# Mutating a minibinder against a lactoylglutathione lyase family protein

The target is a lactoylglutathione lyase family protein from Actinomycetes.

Target sequence: MCLVISTARGPSPGCLDGGPHPAVPAAREQRMVLQRLEVGLVSTDGGLAEFYAKVLELELLPPLAAGPGVVHRAQGAGNTIKVMVPGNAPEIAEPVWPFFAATGLRYLTVHTSDLDGVITRATALGGRVKHGPISLSPSVRMAVLLDPDGNVLEVVAQTP

Starting binder: SEYMTLEQAQAKIAAIAKEQKDKFIAEQGGKATDKEIKIFVSELLFFLREPYGKFLERQAAQQ

Nothing here is measured in a lab: every structure and every effect is a computer prediction.

## Leucine 44 to asparagine, phenylalanine 55 to leucine

We begin with the binder's Leu44, which rests against the target's His131, and its Phe55, which has no lasting contact. The predicted outcome for these mutations is a large loss of affinity. The model finds no reliable docking, perhaps because small, polar asparagine cannot replace leucine's nonpolar surface. The starting design remains the incumbent, our best so far.

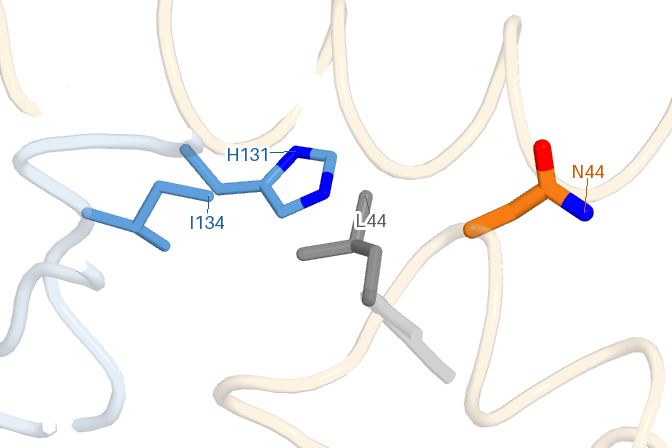
Leucine 44 to asparagine near His131 and Ile134, with the old side chain gray, the new orange and target residues blue. In every panel, a dashed line is a polar contact in that particular model; only those that persist from model to model count as bonds in the text.

## Glutamine 20 to methionine, leucine 44 to glutamine

Gln20, on the binder's first helix, touches target Ile134; Leu44, on the second, touches target His131. These mutations are predicted to make the binder less potent. Again the placement is uncertain. Two setbacks now share a polar residue at 44, though neither isolates it.

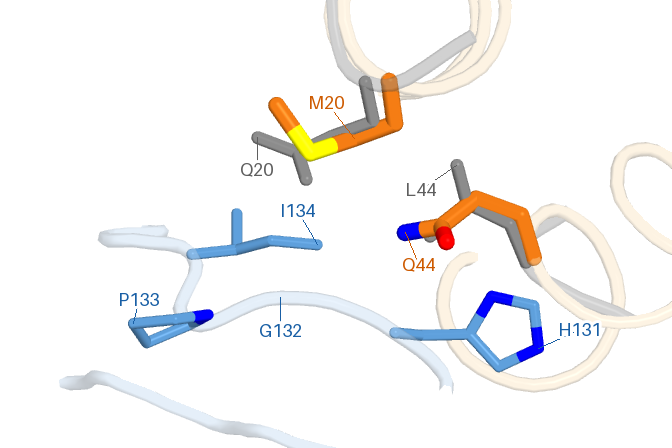
Glutamine 20 to methionine and leucine 44 to glutamine, near target His131 and Ile134.

## Serine 1 to aspartate, arginine 58 to lysine

Neither Ser1, at the binder's tip, nor Arg58, late in its second helix, holds a contact. Per the model, these mutations probably leave recognition intact. The replacements also stay clear of the target, which would explain the indifference. We keep the incumbent.

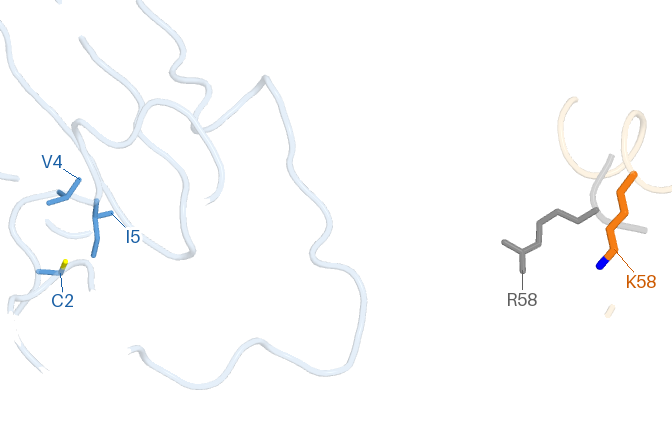
Arginine 58 to lysine, with target Cys2, Val4 and Ile5.

## Phenylalanine 40 to tyrosine, glutamate 50 to lysine

The binder's Phe40 lies against target His131, while its Glu50 sits near another negative charge, target Glu154. In the prediction, this pair appears to improve binding. Tyr40 preserves the ring contact, and Lys50 forms a salt bridge with Glu154. Relieving repulsion is the likelier explanation, although tyrosine may contribute. Both mutations enter the incumbent.

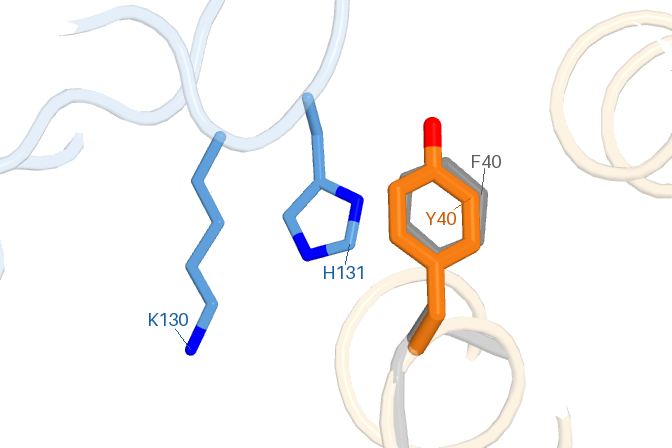
Phenylalanine 40 to tyrosine, beside target Lys130 and His131.

## Lysine 12 to arginine, tyrosine 52 to phenylalanine

The binder's Lys12 grazes target Ser135 and Leu136. Tyr52, which initially hydrogen-bonded to the Leu136 backbone, has no stable contact in this incumbent. Taken together, the mutations appear binding-neutral in the model. Arg12 additionally brushes target Ser137 and Phe52 engages nothing, so little changes. Neither is kept.

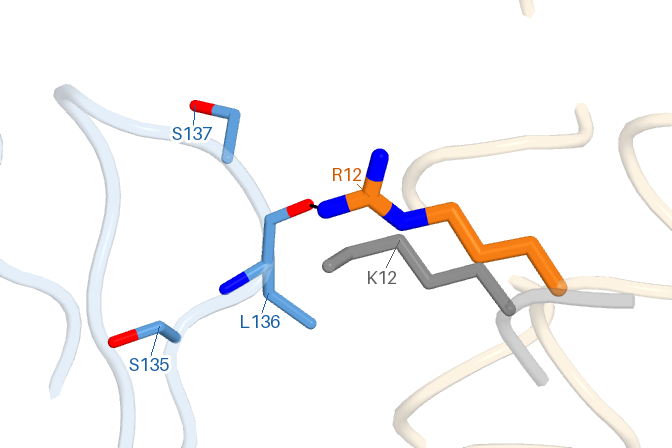
Lysine 12 to arginine, near target Ser135, Leu136 and Ser137.

## Lysine 12 to arginine, glutamine 62 to alanine

Now the mutation of the lightly touching Lys12 is paired with one at Gln62, near the binder's end and out of contact. The predicted outcome is essentially unchanged affinity. Arg12 hydrogen-bonds to the backbone of target Ser135, but a bond at the rim may merely replace one to water. The incumbent stays.

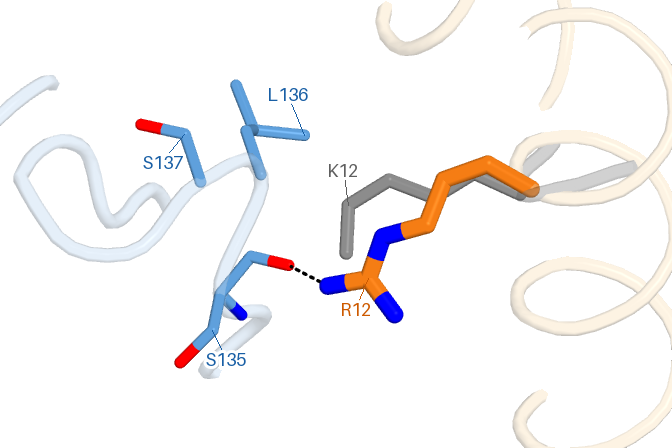
Lysine 12 to arginine, alongside target Ser135, Leu136 and Ser137.

## Lysine 12 to phenylalanine, phenylalanine 46 to glycine

While the binder's Lys12 only skims the surface, its Phe46 nestles against the target's aromatic Phe99, Phe100 and Tyr107. This pair is expected to make the binder less potent. Phe12 gains contact with target Leu136, but Gly46 hardly reaches the aromatics, and the binder shifts. Glycine probably leaves a gap and may loosen the helix.

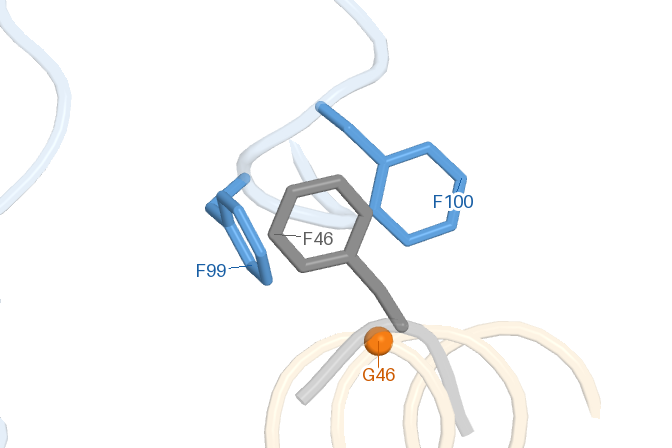
Phenylalanine 46 to glycine near target Phe99 and Phe100, with the old binder overlaid on the new pose.

## Glutamate 2 to tyrosine, isoleucine 16 to leucine

Glu2, in the binder's opening loop, touches target Pro138, and Ile16 meets target Ile134. According to the model, recognition is probably unaffected. Tyr2 adds target Ser137, and Leu16 keeps Ile134, as we might expect of a similar hydrophobic residue. Neither is carried forward.

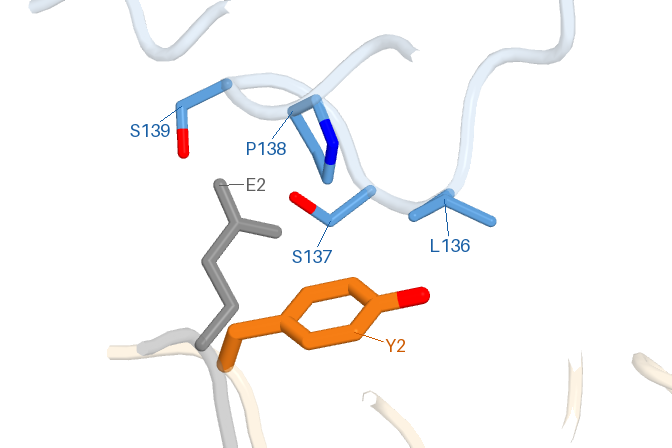
Glutamate 2 to tyrosine, by target Leu136, Ser137, Pro138 and Ser139.

## Glutamate 2 to aspartate, glutamate 43 to aspartate

Here two binder acids shorten. Glu2 touches target Pro138. Glu43 lies against target Trp97, Pro98 and Phe99, hydrogen-bonds to the Phe99 backbone and forms a salt bridge with Lys130.

The pair appears to have no real effect on predicted binding. Asp2 hydrogen-bonds to target Ser137 and Ser139. Asp43 loses the salt bridge but keeps the backbone bond and adds one to target His131, which may compensate. The incumbent stands.

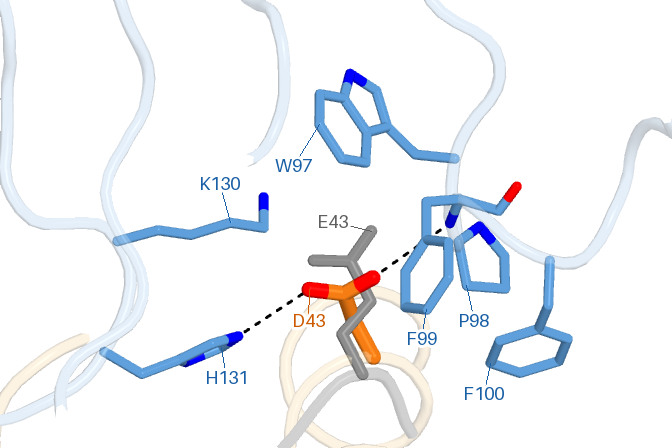
Glutamate 43 to aspartate, among target Trp97, Pro98, Phe99, Lys130 and His131.

## Glutamate 43 to aspartate, leucine 44 to arginine

The binder's Glu43 links target Phe99 and Lys130, and its neighbor Leu44 covers His131. Together, these mutations appear to strongly disfavor binding in the model. No dependable complex emerges. Since Asp43 is tolerated in the previous design, suspicion falls on arginine, which brings bulk and charge to a nonpolar contact.

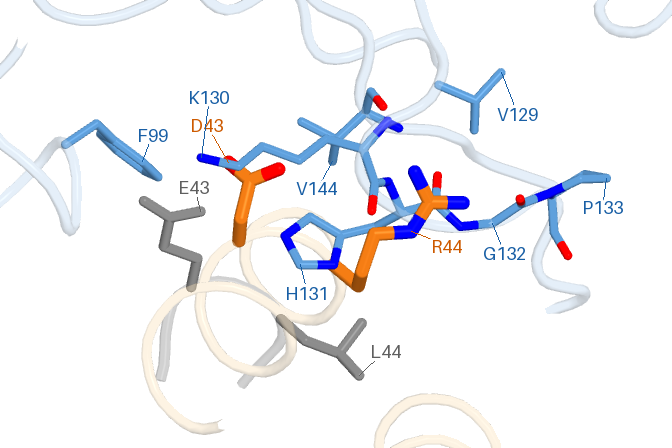
Glutamate 43 to aspartate and leucine 44 to arginine, overlaid on the earlier pose near target Phe99, Lys130 and His131.

## Tyrosine 40 to serine, glutamate 43 to isoleucine

The binder's Tyr40 leans on target His131, while Glu43 makes its polar links to Phe99 and Lys130. The predicted outcome is a steep loss of affinity, with no trustworthy docking. Serine lacks the ring, and isoleucine's side chain can make neither link. Either could be responsible.

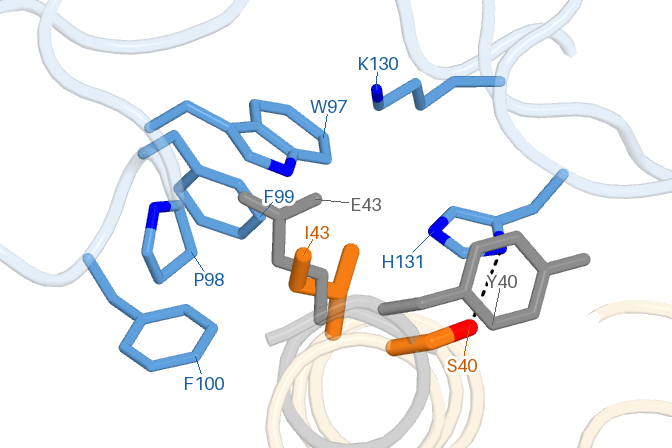
Tyrosine 40 to serine and glutamate 43 to isoleucine, near target Phe99, Lys130 and His131.

## Proline 51 to tryptophan, tyrosine 52 to phenylalanine

In the binder's second helix, Pro51 just reaches target Leu136, and Tyr52 has no persistent partner. These mutations are predicted to render the binder far more potent. Trp51 covers target Leu136 and Val140, and Phe52 joins it on Leu136.

Recall that Phe52 brings no gain alongside Arg12. Tryptophan therefore probably leads, burying hydrophobic surface and perhaps regularizing the helix, though the two may cooperate. This design becomes the incumbent.

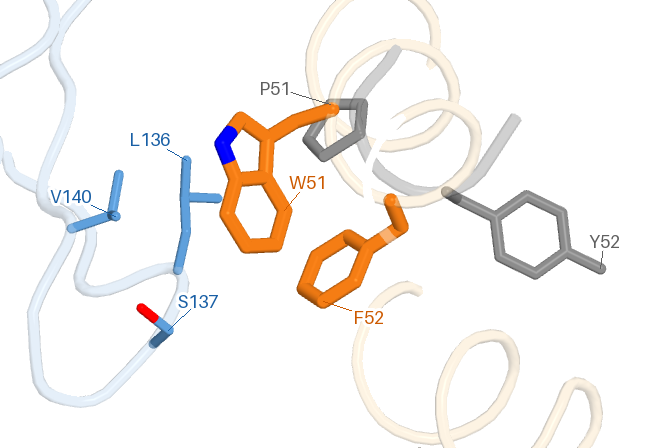
Proline 51 to tryptophan and tyrosine 52 to phenylalanine, by target Leu136, Ser137 and Val140.

## Phenylalanine 47 to serine, lysine 50 to arginine

The binder's Phe47 sits among target Phe99, Tyr107, Met142, Val144 and Glu154, and Lys50 pairs with that glutamate. Per the model, these mutations probably impair recognition severely. Arg50 keeps the salt bridge and adds a hydrogen bond to Tyr107, but Ser47 scarcely touches the pocket. The emptied space is the likely cost.

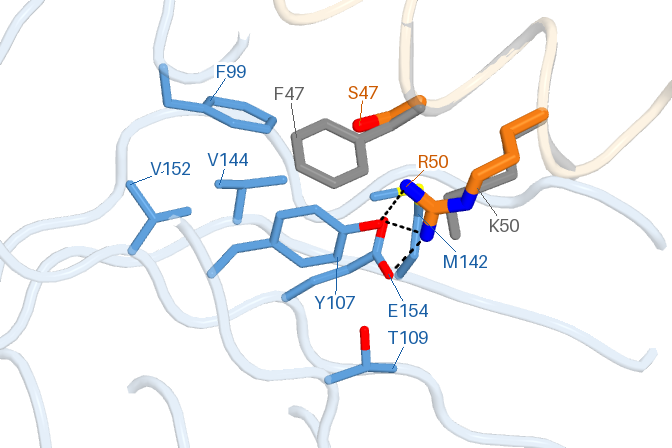
Phenylalanine 47 to serine and lysine 50 to arginine, among target Phe99, Tyr107, Met142, Val144 and Glu154.

## Glutamine 20 to tyrosine, serine 42 to valine

The binder's Gln20 touches target Ile134 and now hydrogen-bonds to the Gly132 backbone; Ser42 brushes target Pro98 and Phe100. Predicted binding appears unchanged. Tyr20 bonds to the backbone of target Pro133 instead, and Val42 fits more closely against its partners. The contacts don't explain why nothing is gained, and we keep the incumbent.

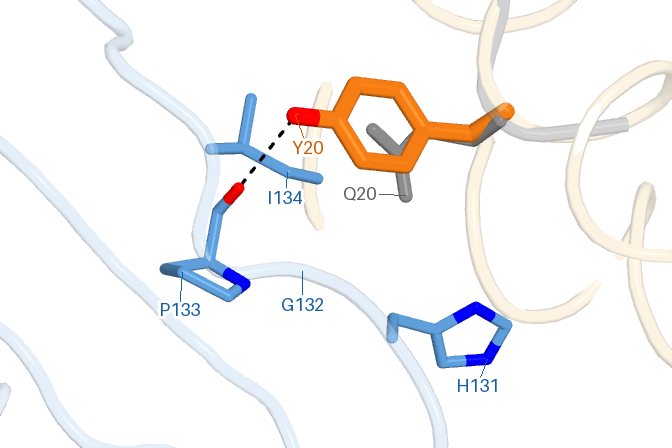
Glutamine 20 to tyrosine, along target Gly132, Pro133 and Ile134.

## Phenylalanine 47 to histidine, tryptophan 51 to tyrosine

The binder's Phe47 fills the pocket around target Met142 and Val144, and Trp51 spans target Leu136 and Val140. Taken together, these mutations appear to disfavor modelled binding heavily. His47 hydrogen-bonds to target Glu154 but loses Tyr107, while Tyr51 loses Val140. Smaller, more polar rings seem to suit these greasy surfaces poorly, though we cannot divide the blame.

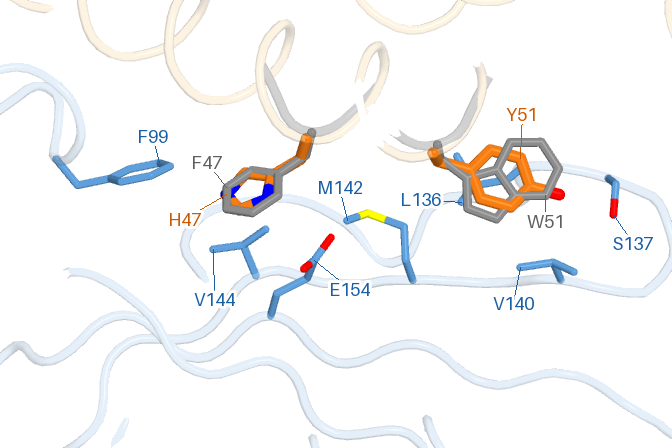
Phenylalanine 47 to histidine and tryptophan 51 to tyrosine, near target Leu136, Val140, Met142 and Glu154.

## Lysine 12 to tyrosine, tryptophan 51 to valine

The binder's Lys12 grazes target Leu136, which Trp51 covers along with Val140. The predicted outcome is a loss of affinity. Tyr12 bonds to the Leu136 backbone, and Val51 finds target Met142 and Val156 but gives up Val140. Those new contacts probably cannot replace tryptophan's broad ring.

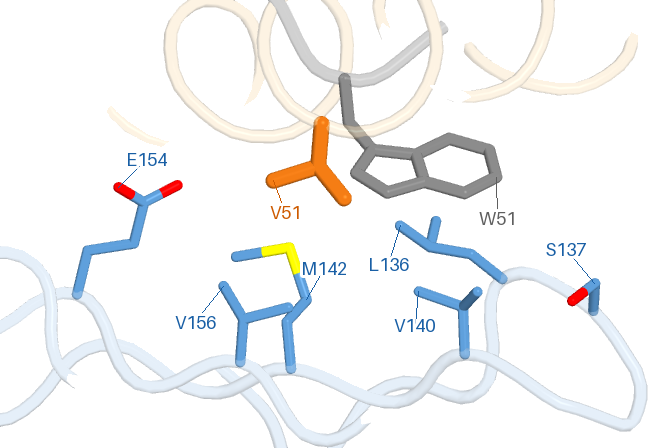
Tryptophan 51 to valine, among target Leu136, Val140, Met142 and Val156.

## Glutamine 20 to methionine, lysine 50 to glutamine

The binder's Gln20 bonds to target Gly132, and Lys50 bridges to target Glu154. The pair is expected to leave the binder neither more nor less potent. Met20 lies against Gly132 and Ile134, while Gln50 trades the salt bridge for a hydrogen bond to target Tyr107. The bridge, then, seems dispensable. The incumbent stays.

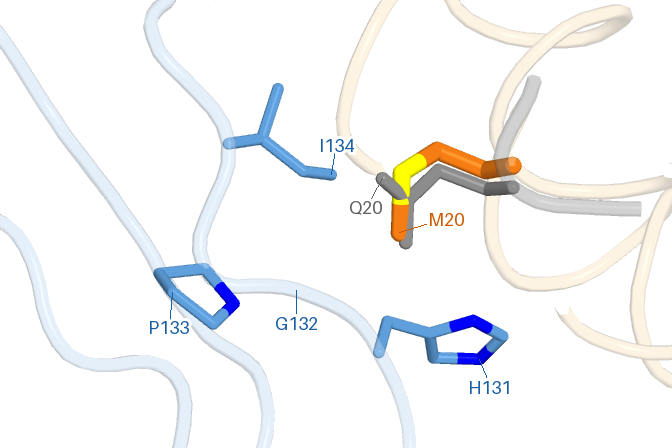
Glutamine 20 to methionine, beside target Gly132, Pro133 and Ile134.

## Lysine 50 to glutamate, phenylalanine 52 to glycine

The binder's Lys50 pairs with target Glu154, and Phe52 rests on target Leu136. The model says these mutations probably impair recognition. Glu50 again faces a like charge, and Gly52 loses its contact. Both plausibly contribute.

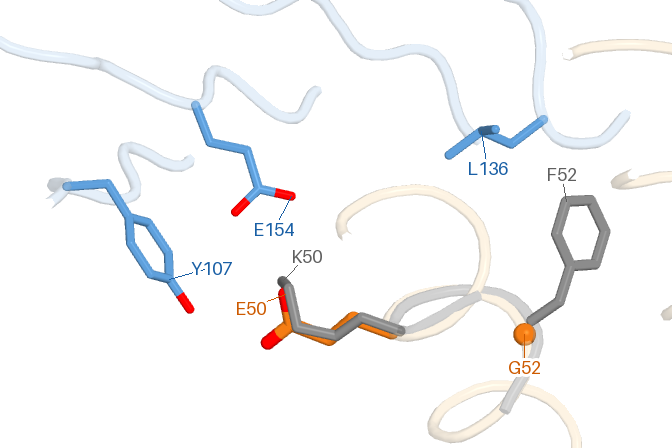
Lysine 50 to glutamate and phenylalanine 52 to glycine, near target Tyr107, Leu136 and Glu154.

## What this target wants

The best design carries phenylalanine 40 to tyrosine, glutamate 50 to lysine, proline 51 to tryptophan and tyrosine 52 to phenylalanine. Its interface is confidently modelled, and it is predicted to bind far better than the start.

Final binder: SEYMTLEQAQAKIAAIAKEQKDKFIAEQGGKATDKEIKIYVSELLFFLRKWFGKFLERQAAQQ

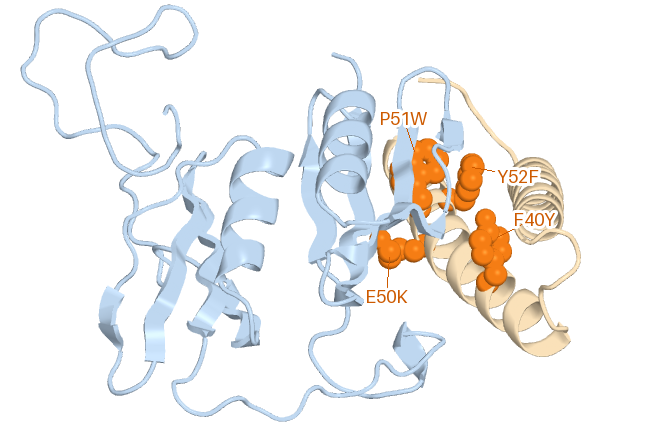
The final complex, with target pale blue, binder pale orange and mutated side chains as orange spheres.

The predictions favor a largely hydrophobic face on the binder's second helix. That means Phe46 against the target's aromatics, Phe47 in the pocket by target Met142 and Val144, and Trp51 with Phe52 over the patch around target Leu136. At target His131, they favor leucine at binder position 44 and an aromatic ring at 40. Binder Ile39 and Ile16 add nonpolar contacts to target Trp97 and Ile134, respectively.

They also favor an acid at binder position 43 that reaches the target's Phe99 backbone, and lysine or neutral glutamine at 50. The binder's ends and position 20 look forgiving. They argue against polar residues at 44 or 47, shrinking the large rings, and a negative charge facing target Glu154. Because every mutation comes with a partner, these individual preferences remain inferences.